Designing a minibinder against a MarR-type helix-turn-helix protein

A tryptophan set among helical leucines, with a second tryptophan close by, marks the binding site on this target, an HTH marR-type domain-containing protein from Actinomycetota. The binder is a helical miniprotein of 68 residues. Every structure and outcome described here is a model's prediction, and none comes from an experiment.

Target sequence: MDQSEKVKQVLRLQEELIHHRAMLDAGPWLELNMSTPQLKALLLISEEDAIRMRELARKLGGSFSNATVLVDRLVERGLVERMMEPQDRRVVLVHATEDGRLLIEQLVTSWRSLTEALLKGLSPEDLETVRKALGILVNAAQDRDKAEE

Starting binder: SAFPAFSFRAFVGSLQSPAFREYLLEMARTYRERGGPARRATRRFLLMELEDAGDEPPERVERLRRLL

The two are predicted to dock like this:
């Protein structure tokens, strides 16, 4: 197997792991009545005190109108609120409500618990192998960040 | 993070891939044959996902709504 095929296999394995993680969480996801684009938007909004709608749309990677629809749905659920920037009322800011921040905290905590259970189910030898593999990738990512500065 | 499966933020971002969408469609077809509350919940989730992704024409989403 050449290097290019090994890279494809690693990417496929990563996708398979994501799908298995999604299946383990399927019940909670279905009960949220929230799409993953909505969840991604809420997560991005919650990372700052407030975010401009144009910046949010840019981070989401879609159209501004699609970002507006996602925010409308989050506002309807009481998870985010809009406000105007104090110095320029044409600028729309969005921020997470207390309920929105609480929901994200609950999801992250649940996700972390499932991740811990997965890792604790590994043999000590397998866990060490995973730790080393992740370390290699972290180092590679850090080297790339320095090269792009 | 370099491993989306071990980072919640990265995991959420990666669920919008075409591969994951095909997986959701396969799951919806499976639940359609079985019926019941699981079918309705899965169908609702898939349709929300497609609409919110914003890369499907509204008429195609409506056709899928009728099929699912």
């Amino acid at each position: 197997m050449d290097q290019s095929e090994k890279v494809k296999q690693v990417l496929r394995l990563q996708e398979e792991l994501i799908h298995h993680r999604a299946m383990l969480d399927a019940g909670p996801w279905l009960e949220l009545n929230m799409s993953t684009p909505q969840l991604k938007a809420l997560l991005l909004i919650s990372e700052e005190d407030a975010i401009r709608m144009r910046e949010l749309a840019r981070k989401l990677g879609g159209s501004f109108s699609n970002a507006t629809v996602l925010v409308d749905r989050l506002v309807e659920r009481g998870l985010v609120e809009r406000m105007m920037e104090p110095q320029d009322r044409r600028v729309v800011l969005v921020h997470a409500t207390e309920d929105g921040r609480l929901l994200i905290e609950q999801l992250v905590t649940s996700w972390r618990s499932l991740t811990e259970a997965l890792l604790k189910g590994l043999s000590p030898e397998d866990l060490e192998t995973v730790r080393k593999a992740l370390g290699i990738l972290v180092n590679a990512a850090q080297d790339r960040d320095k090269a792009e500065e | 993070s370099a491993f989306p499966a071990f980072s919640f933020r990265a995991f959420v971002g990666s669920l919008q891939s075409p591969a994951f969408r095909e997986y959701l469609l396969e799951m919806a077809r499976t639940y359609r044959e079985r019926g019941g509350p699981a079918r309705r919940a899965t169908r609702r989730f898939l349709l929300m996902e497609l609409e919110d992704a914003g890369d499907e024409p509204p008429e195609r989403v409506e056709r899928l709504r009728r099929l699912l």

Each step edits the baseline, the best design so far, and is compared with it. Edited residues always belong to the binder.

Step 1 is V12I, at a helix 1 valine resting against target L39 and K40. Predicted binding is essentially unchanged, and the baseline stays. Isoleucine keeps both contacts and reaches target W29, so the extra carbon seems to fit without adding much.

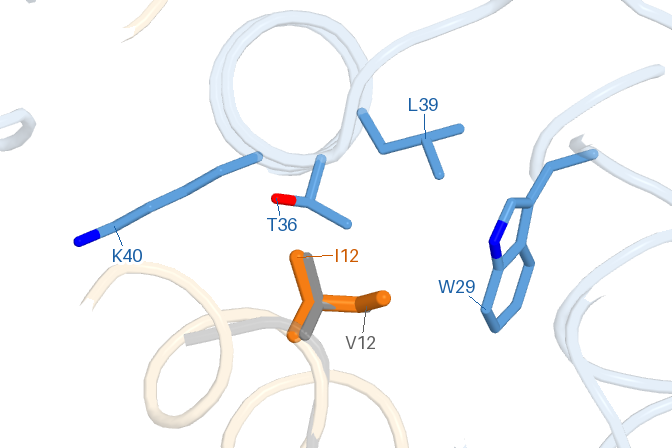
V12I, with the old side chain in gray, the new one in orange and target W29, T36, L39 and K40 in blue. These views use one predicted model apiece and draw its polar contacts as dashes; the discussion ignores those that don't recur across predictions.

Step 2, M48L, replaces a helix 3 methionine lying along target N33, M34 and S35. The modelled interaction is about as strong as before, so methionine remains. Leucine covers the same residues, suggesting that either hydrophobic side chain serves.

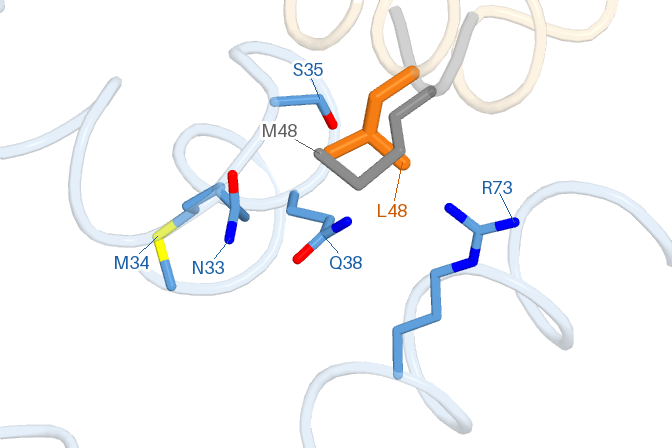
M48L beside target N33, M34 and S35.

Step 3, L15E, puts a charge in helix 1 where leucine touches target W29 and T36. The variant is a better predicted binder and becomes the baseline. Glutamate trades that packing for a salt bridge to target K40, while binder F11 and S14 gain contacts with target H19. Either the charge pair or these nearby adjustments could explain the gain.

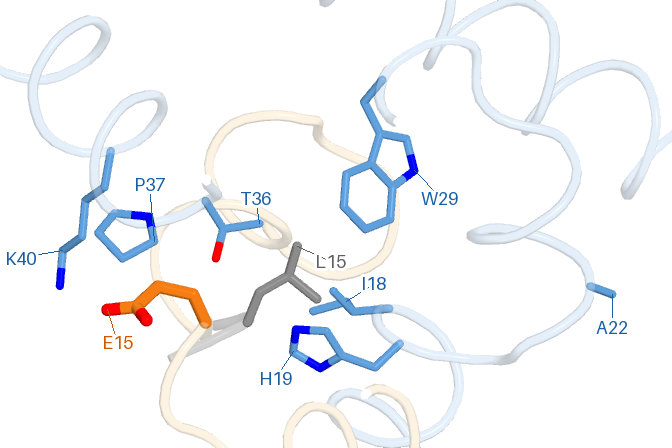
L15E with target H19, W29, T36 and K40.

Step 4 combines A5F, A38E and R60W. Binder A5, in the N-terminal loop, only grazes target Q14, L17 and I18, and the other two make no lasting contact. Predicted binding is improved, and all three edits are carried forward. The new phenylalanine lies against target Q14, L134 and L137, and binder D55 picks up target G62, S63 and N66. Binder E38 and W60 still have no steady partner, so covering leucines with a ring is a plausible cause, though no variant isolates it.

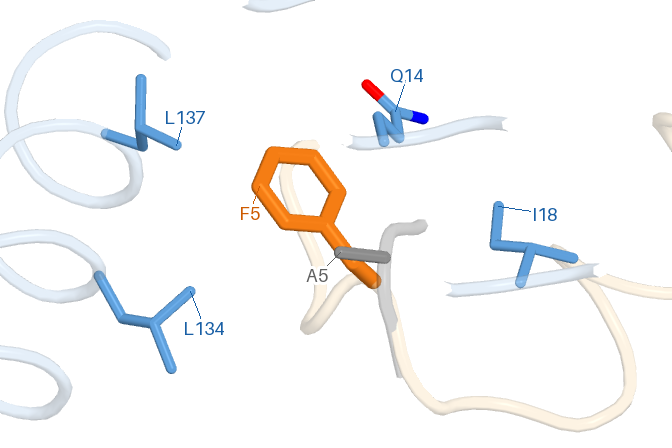
A5F among target Q14, I18, L134 and L137.

Step 5 brings together F8Q, M48Q and E51M. Binder F8, in helix 1, sits among target W29, L107, V108 and W111; in helix 3, M48 touches target N33 and M34, and E51 brushes target R73. The edits are predicted to destabilize the complex severely and are dropped. The model cannot place this binder reliably. A polar amide in the hydrophobic pocket is a likely culprit, but the other edits may contribute.

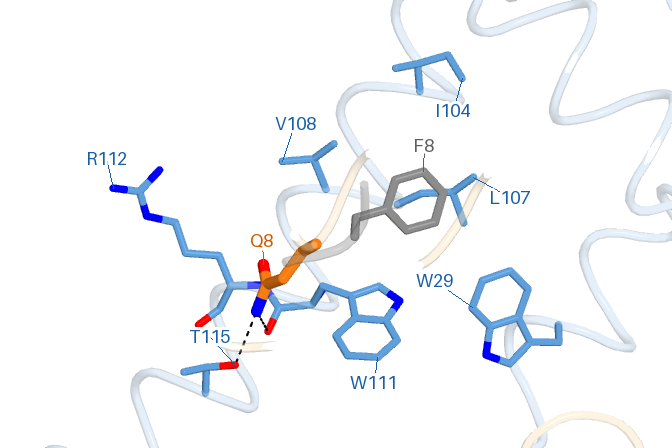
F8Q amid target W29, L107, V108 and W111.

Step 6 is M27L, at a helix 2 residue in only glancing contact with target L30. Predicted binding holds level, and the edit is not kept. Leucine is just as peripheral, which probably explains the tolerance. Contacts shift elsewhere, including loss of the salt bridge from binder E15 to target K40, with no evident net cost.

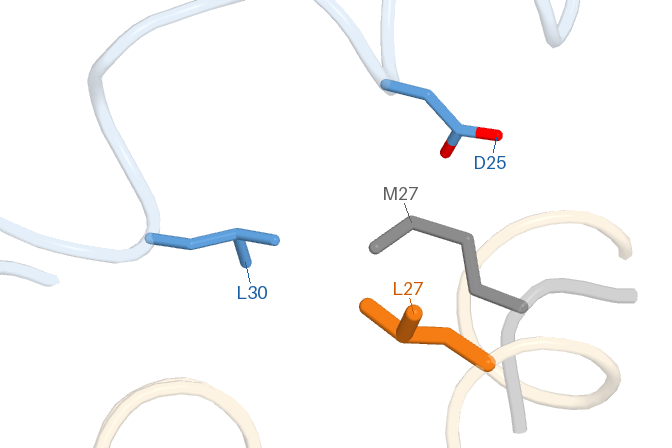
M27L near target D25 and L30.

Step 7, F8W, enlarges the ring held by target W29, L107, V108 and W111. The modelled interaction gets weaker, so phenylalanine stays. Tryptophan keeps target V108 and W111 but exchanges W29 and L107 for L43 and I104, and binder D55 loses hydrogen bonds to target S63 and N66. The bulkier ring may seat differently and disturb other parts of the interface.

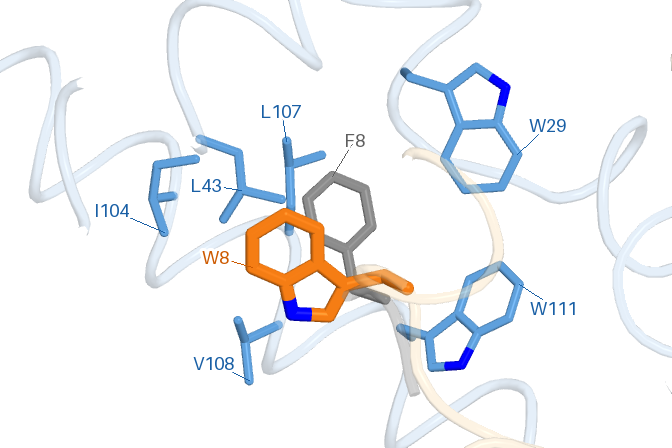
F8W with target W29, L43, I104, L107, V108 and W111.

Step 8, F20N, changes a helix 2 phenylalanine that contacts target H19 and T36. The result is a far poorer predicted binder and is discarded. No dependable binding arrangement emerges; presumably a short, polar asparagine cannot replace the ring's broad packing surface.

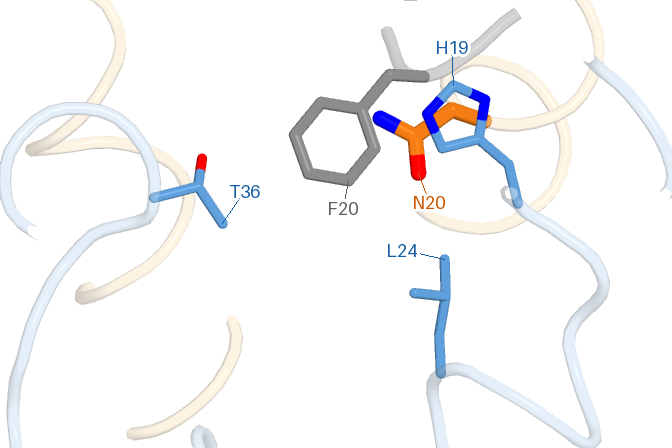
F20N laid onto the baseline's pose, near target H19, L24 and T36.

Step 9, F8L, puts an aliphatic side chain where the ring meets target W29, L107, V108 and W111. Predicted binding is about the same, and the baseline stands. Leucine retains all but target V108, while binder F11 gains target T36 and binder V12 gains target L39. The pocket appears to need a hydrophobic group of suitable size, which need not be aromatic.

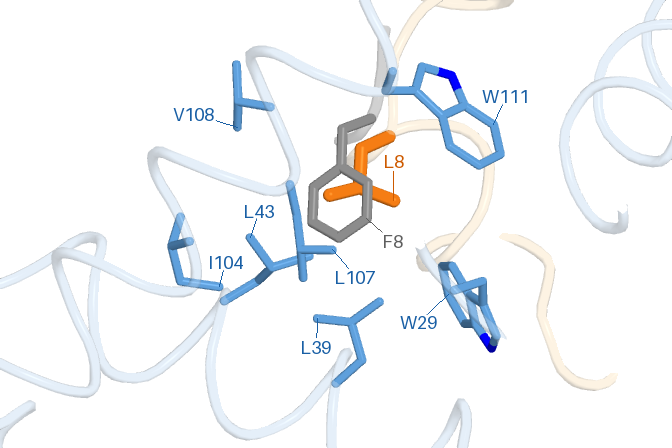
F8L among target W29, L107, V108 and W111.

Step 10 combines A2G, F11M and R34S. Binder A2 skims target V138, and F11 in helix 1 nestles against target I18, L24, W29 and W111. Binder R34, in a loop, forms a salt bridge with target D25. Predicted binding is greatly reduced, and none of the edits is kept. With no trustworthy complex to inspect, loss of the ring and loss of the salt bridge both remain plausible causes.

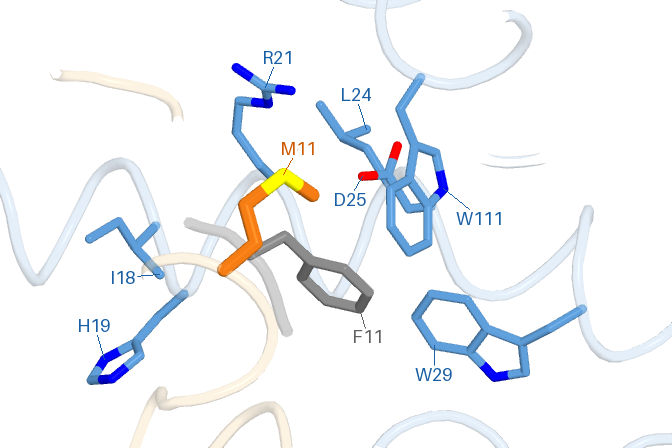
F11M with target I18, L24, W29 and W111.

Step 11, F45A, trims a helix 3 side chain spanning target L30 and T36. The edit is predicted to destabilize the complex and is set aside. Alanine scarcely reaches target L30, and binder F5 and F6 also lose contacts. A methyl group is probably too small to cover this patch.

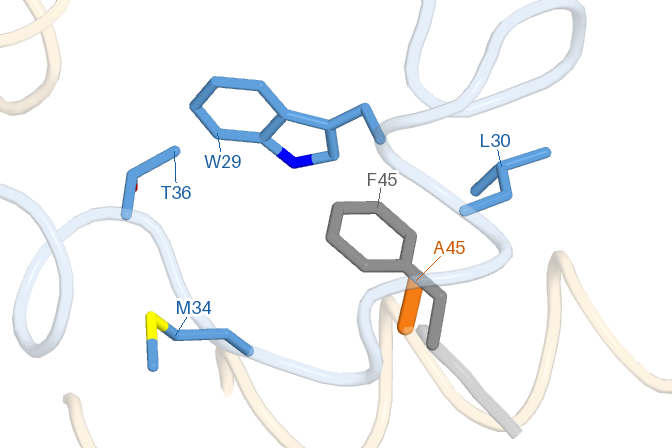
F45A beside target W29, L30, M34 and T36.

Step 12 joins F8L, F20Y and E51Q. Binder F8 occupies the pocket by target W29 and W111, F20 meets target H19 and T36, and E51 lightly touches target R73. The variant is neither a better nor a poorer predicted binder, so the baseline remains. Leucine stays in the pocket, tyrosine keeps the ring's contacts and adds a hydrogen bond to target T36, and glutamine leans on target R73. Each seems tolerated, although small effects could cancel.

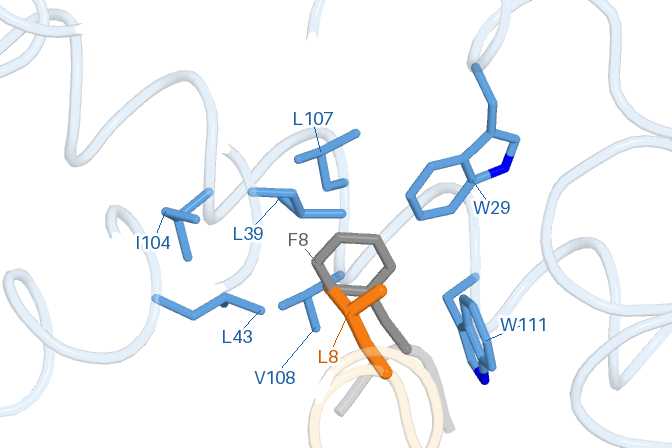
F8L with target W29, L43, L107 and W111.

Step 13 makes F6Y, F20V and E49W. Binder F6, in the N-terminal loop, lies on target L17 and T115, with backbone hydrogen bonds to target W111 and T115. Binder F20 touches target H19 and T36, while E49 in helix 3 rests on target S35 and hydrogen-bonds to the backbone and side chain of target T36. The modelled interaction gets much weaker, and the edits are dropped. The binder's placement becomes uncertain. Tryptophan cannot reproduce the carboxylate's hydrogen bonds and valine lacks a ring's reach, but the effects cannot be separated.

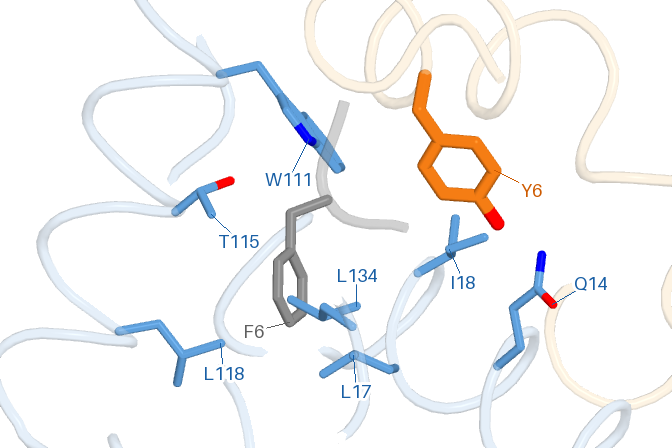
F6Y laid onto the baseline's pose, with target L17, W111, T115 and L134.

Step 14, F20Q, substitutes an amide for the ring against target H19 and T36. Predicted binding is reduced, and phenylalanine is retained. Glutamine hydrogen-bonds to target T36, but the binder shifts and its N-terminal loop rearranges its contacts. Taken with the asparagine, valine and tyrosine variants, this suggests that ring packing matters more here than a hydrogen bond.

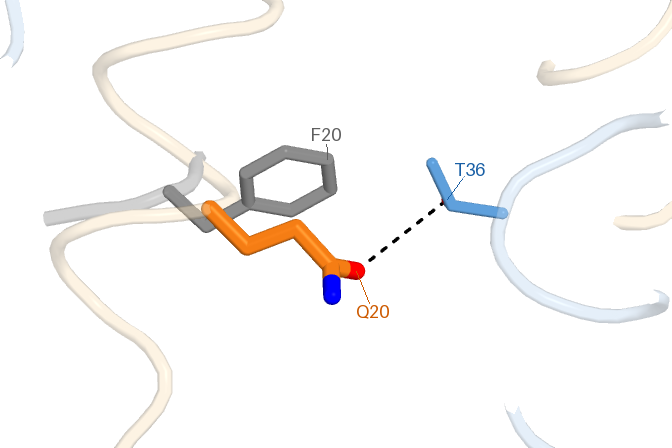
F20Q beside target T36, with the old binder laid onto the new pose.

Step 15 is D55Q, at a loop aspartate that touches target G62 and hydrogen-bonds to target S63 and N66. The modelled interaction hardly changes, and the baseline stays. Glutamine loses the hydrogen bonds but still lies against target G62 and N66. Those bonds may be worth little, perhaps because water competes for them.

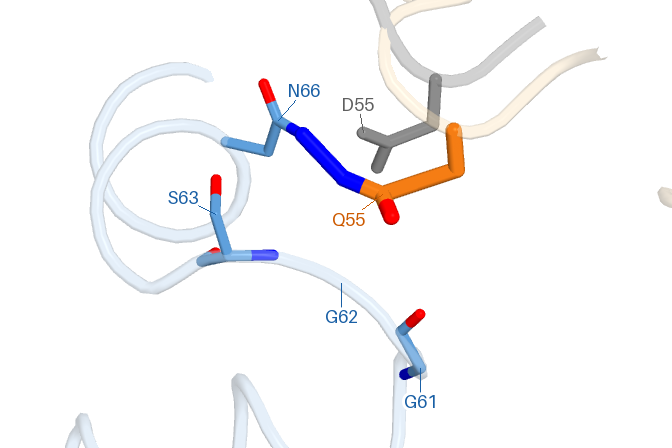
D55Q near target G62, S63 and N66.

Step 16, R34E, reverses the charge of the loop arginine that pairs with target D25 and lies near target R21. This is a much poorer predicted binder, and the edit is discarded. The model finds no convincing way to seat it. Although an acid might suit target R21, replacing attraction to target D25 with repulsion probably matters more. The variant carrying R34S also lacks this charge pair.

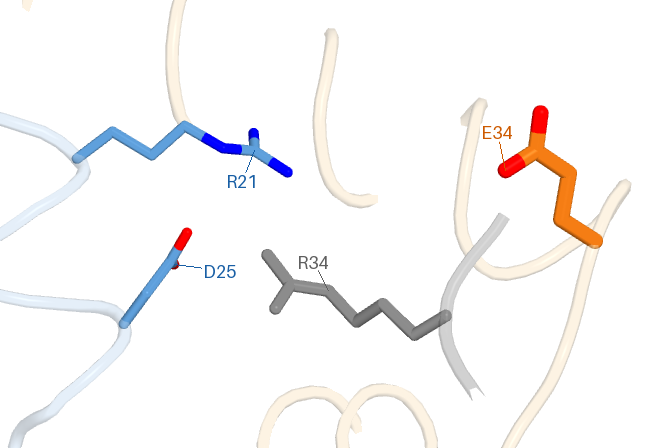
R34E laid onto the baseline's pose, with target R21 and D25.

Step 17, E15L, restores leucine where glutamate touches target P37 and forms a salt bridge with target K40. The modelled interaction gets stronger, and this becomes the baseline. Leucine returns to target W29 and T36. The binder's N-terminal loop also resettles, losing some contacts while F5 gains target L118 and F6 gains target L119. Since the opposite edit helps in step 3, local contacts alone do not explain the result; the preference may depend on the edits from step 4.

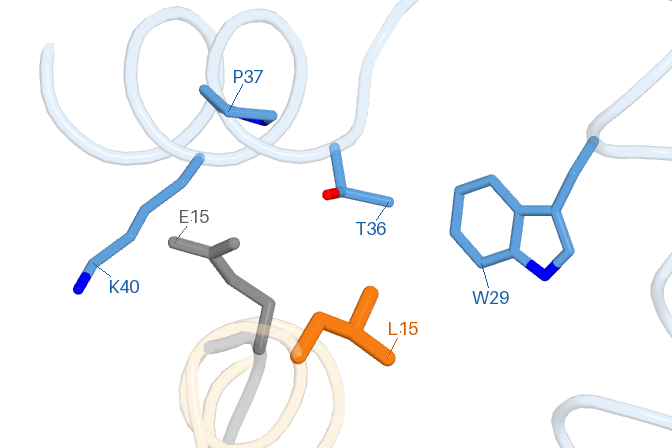
E15L with target W29, T36, P37 and K40.

This design is the best overall and a far better predicted binder than the start, from which it differs only by A5F, A38E and R60W.

Final binder: SAFPFFSFRAFVGSLQSPAFREYLLEMARTYRERGGPERRATRRFLLMELEDAGDEPPEWVERLRRLL

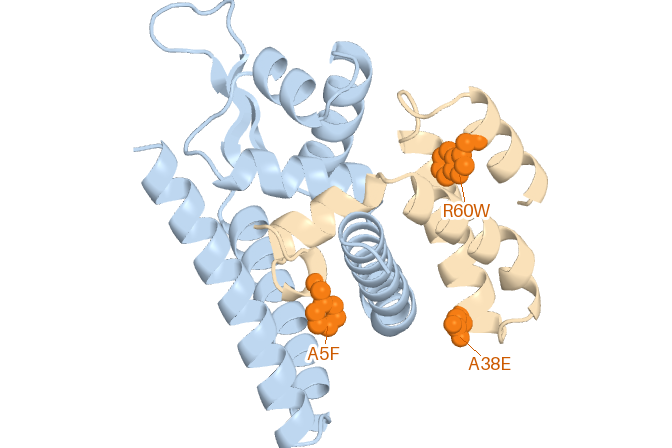
The final complex, with the target in pale blue, the binder in pale orange and side chains that differ from the start as orange spheres.

The predictions favor a broad hydrophobic face. Binder F3, F5 and F6 cover target L17, L118, L119, L134 and L137, while binder F8 and F11 gather around target W111. Binder position 8 suits phenylalanine or leucine, position 20 an aromatic ring against target T36, and position 45 a large hydrophobic group over target L30. Leucine is favored at binder position 15 in the final setting, though not in every setting.

Around that face, the predictions favor keeping arginine at binder position 34, even though its salt bridge is not among the final design's steady contacts. Binder R9, E49 and D52 supply polar links to target E47, T36 and R73 respectively, but none is tested alone. Conservative edits are tolerated at binder positions 12, 27, 48 and 55. The changes to avoid, as modelled, are tryptophan at 8, an amide at 20, alanine at 45 and an acid at 34.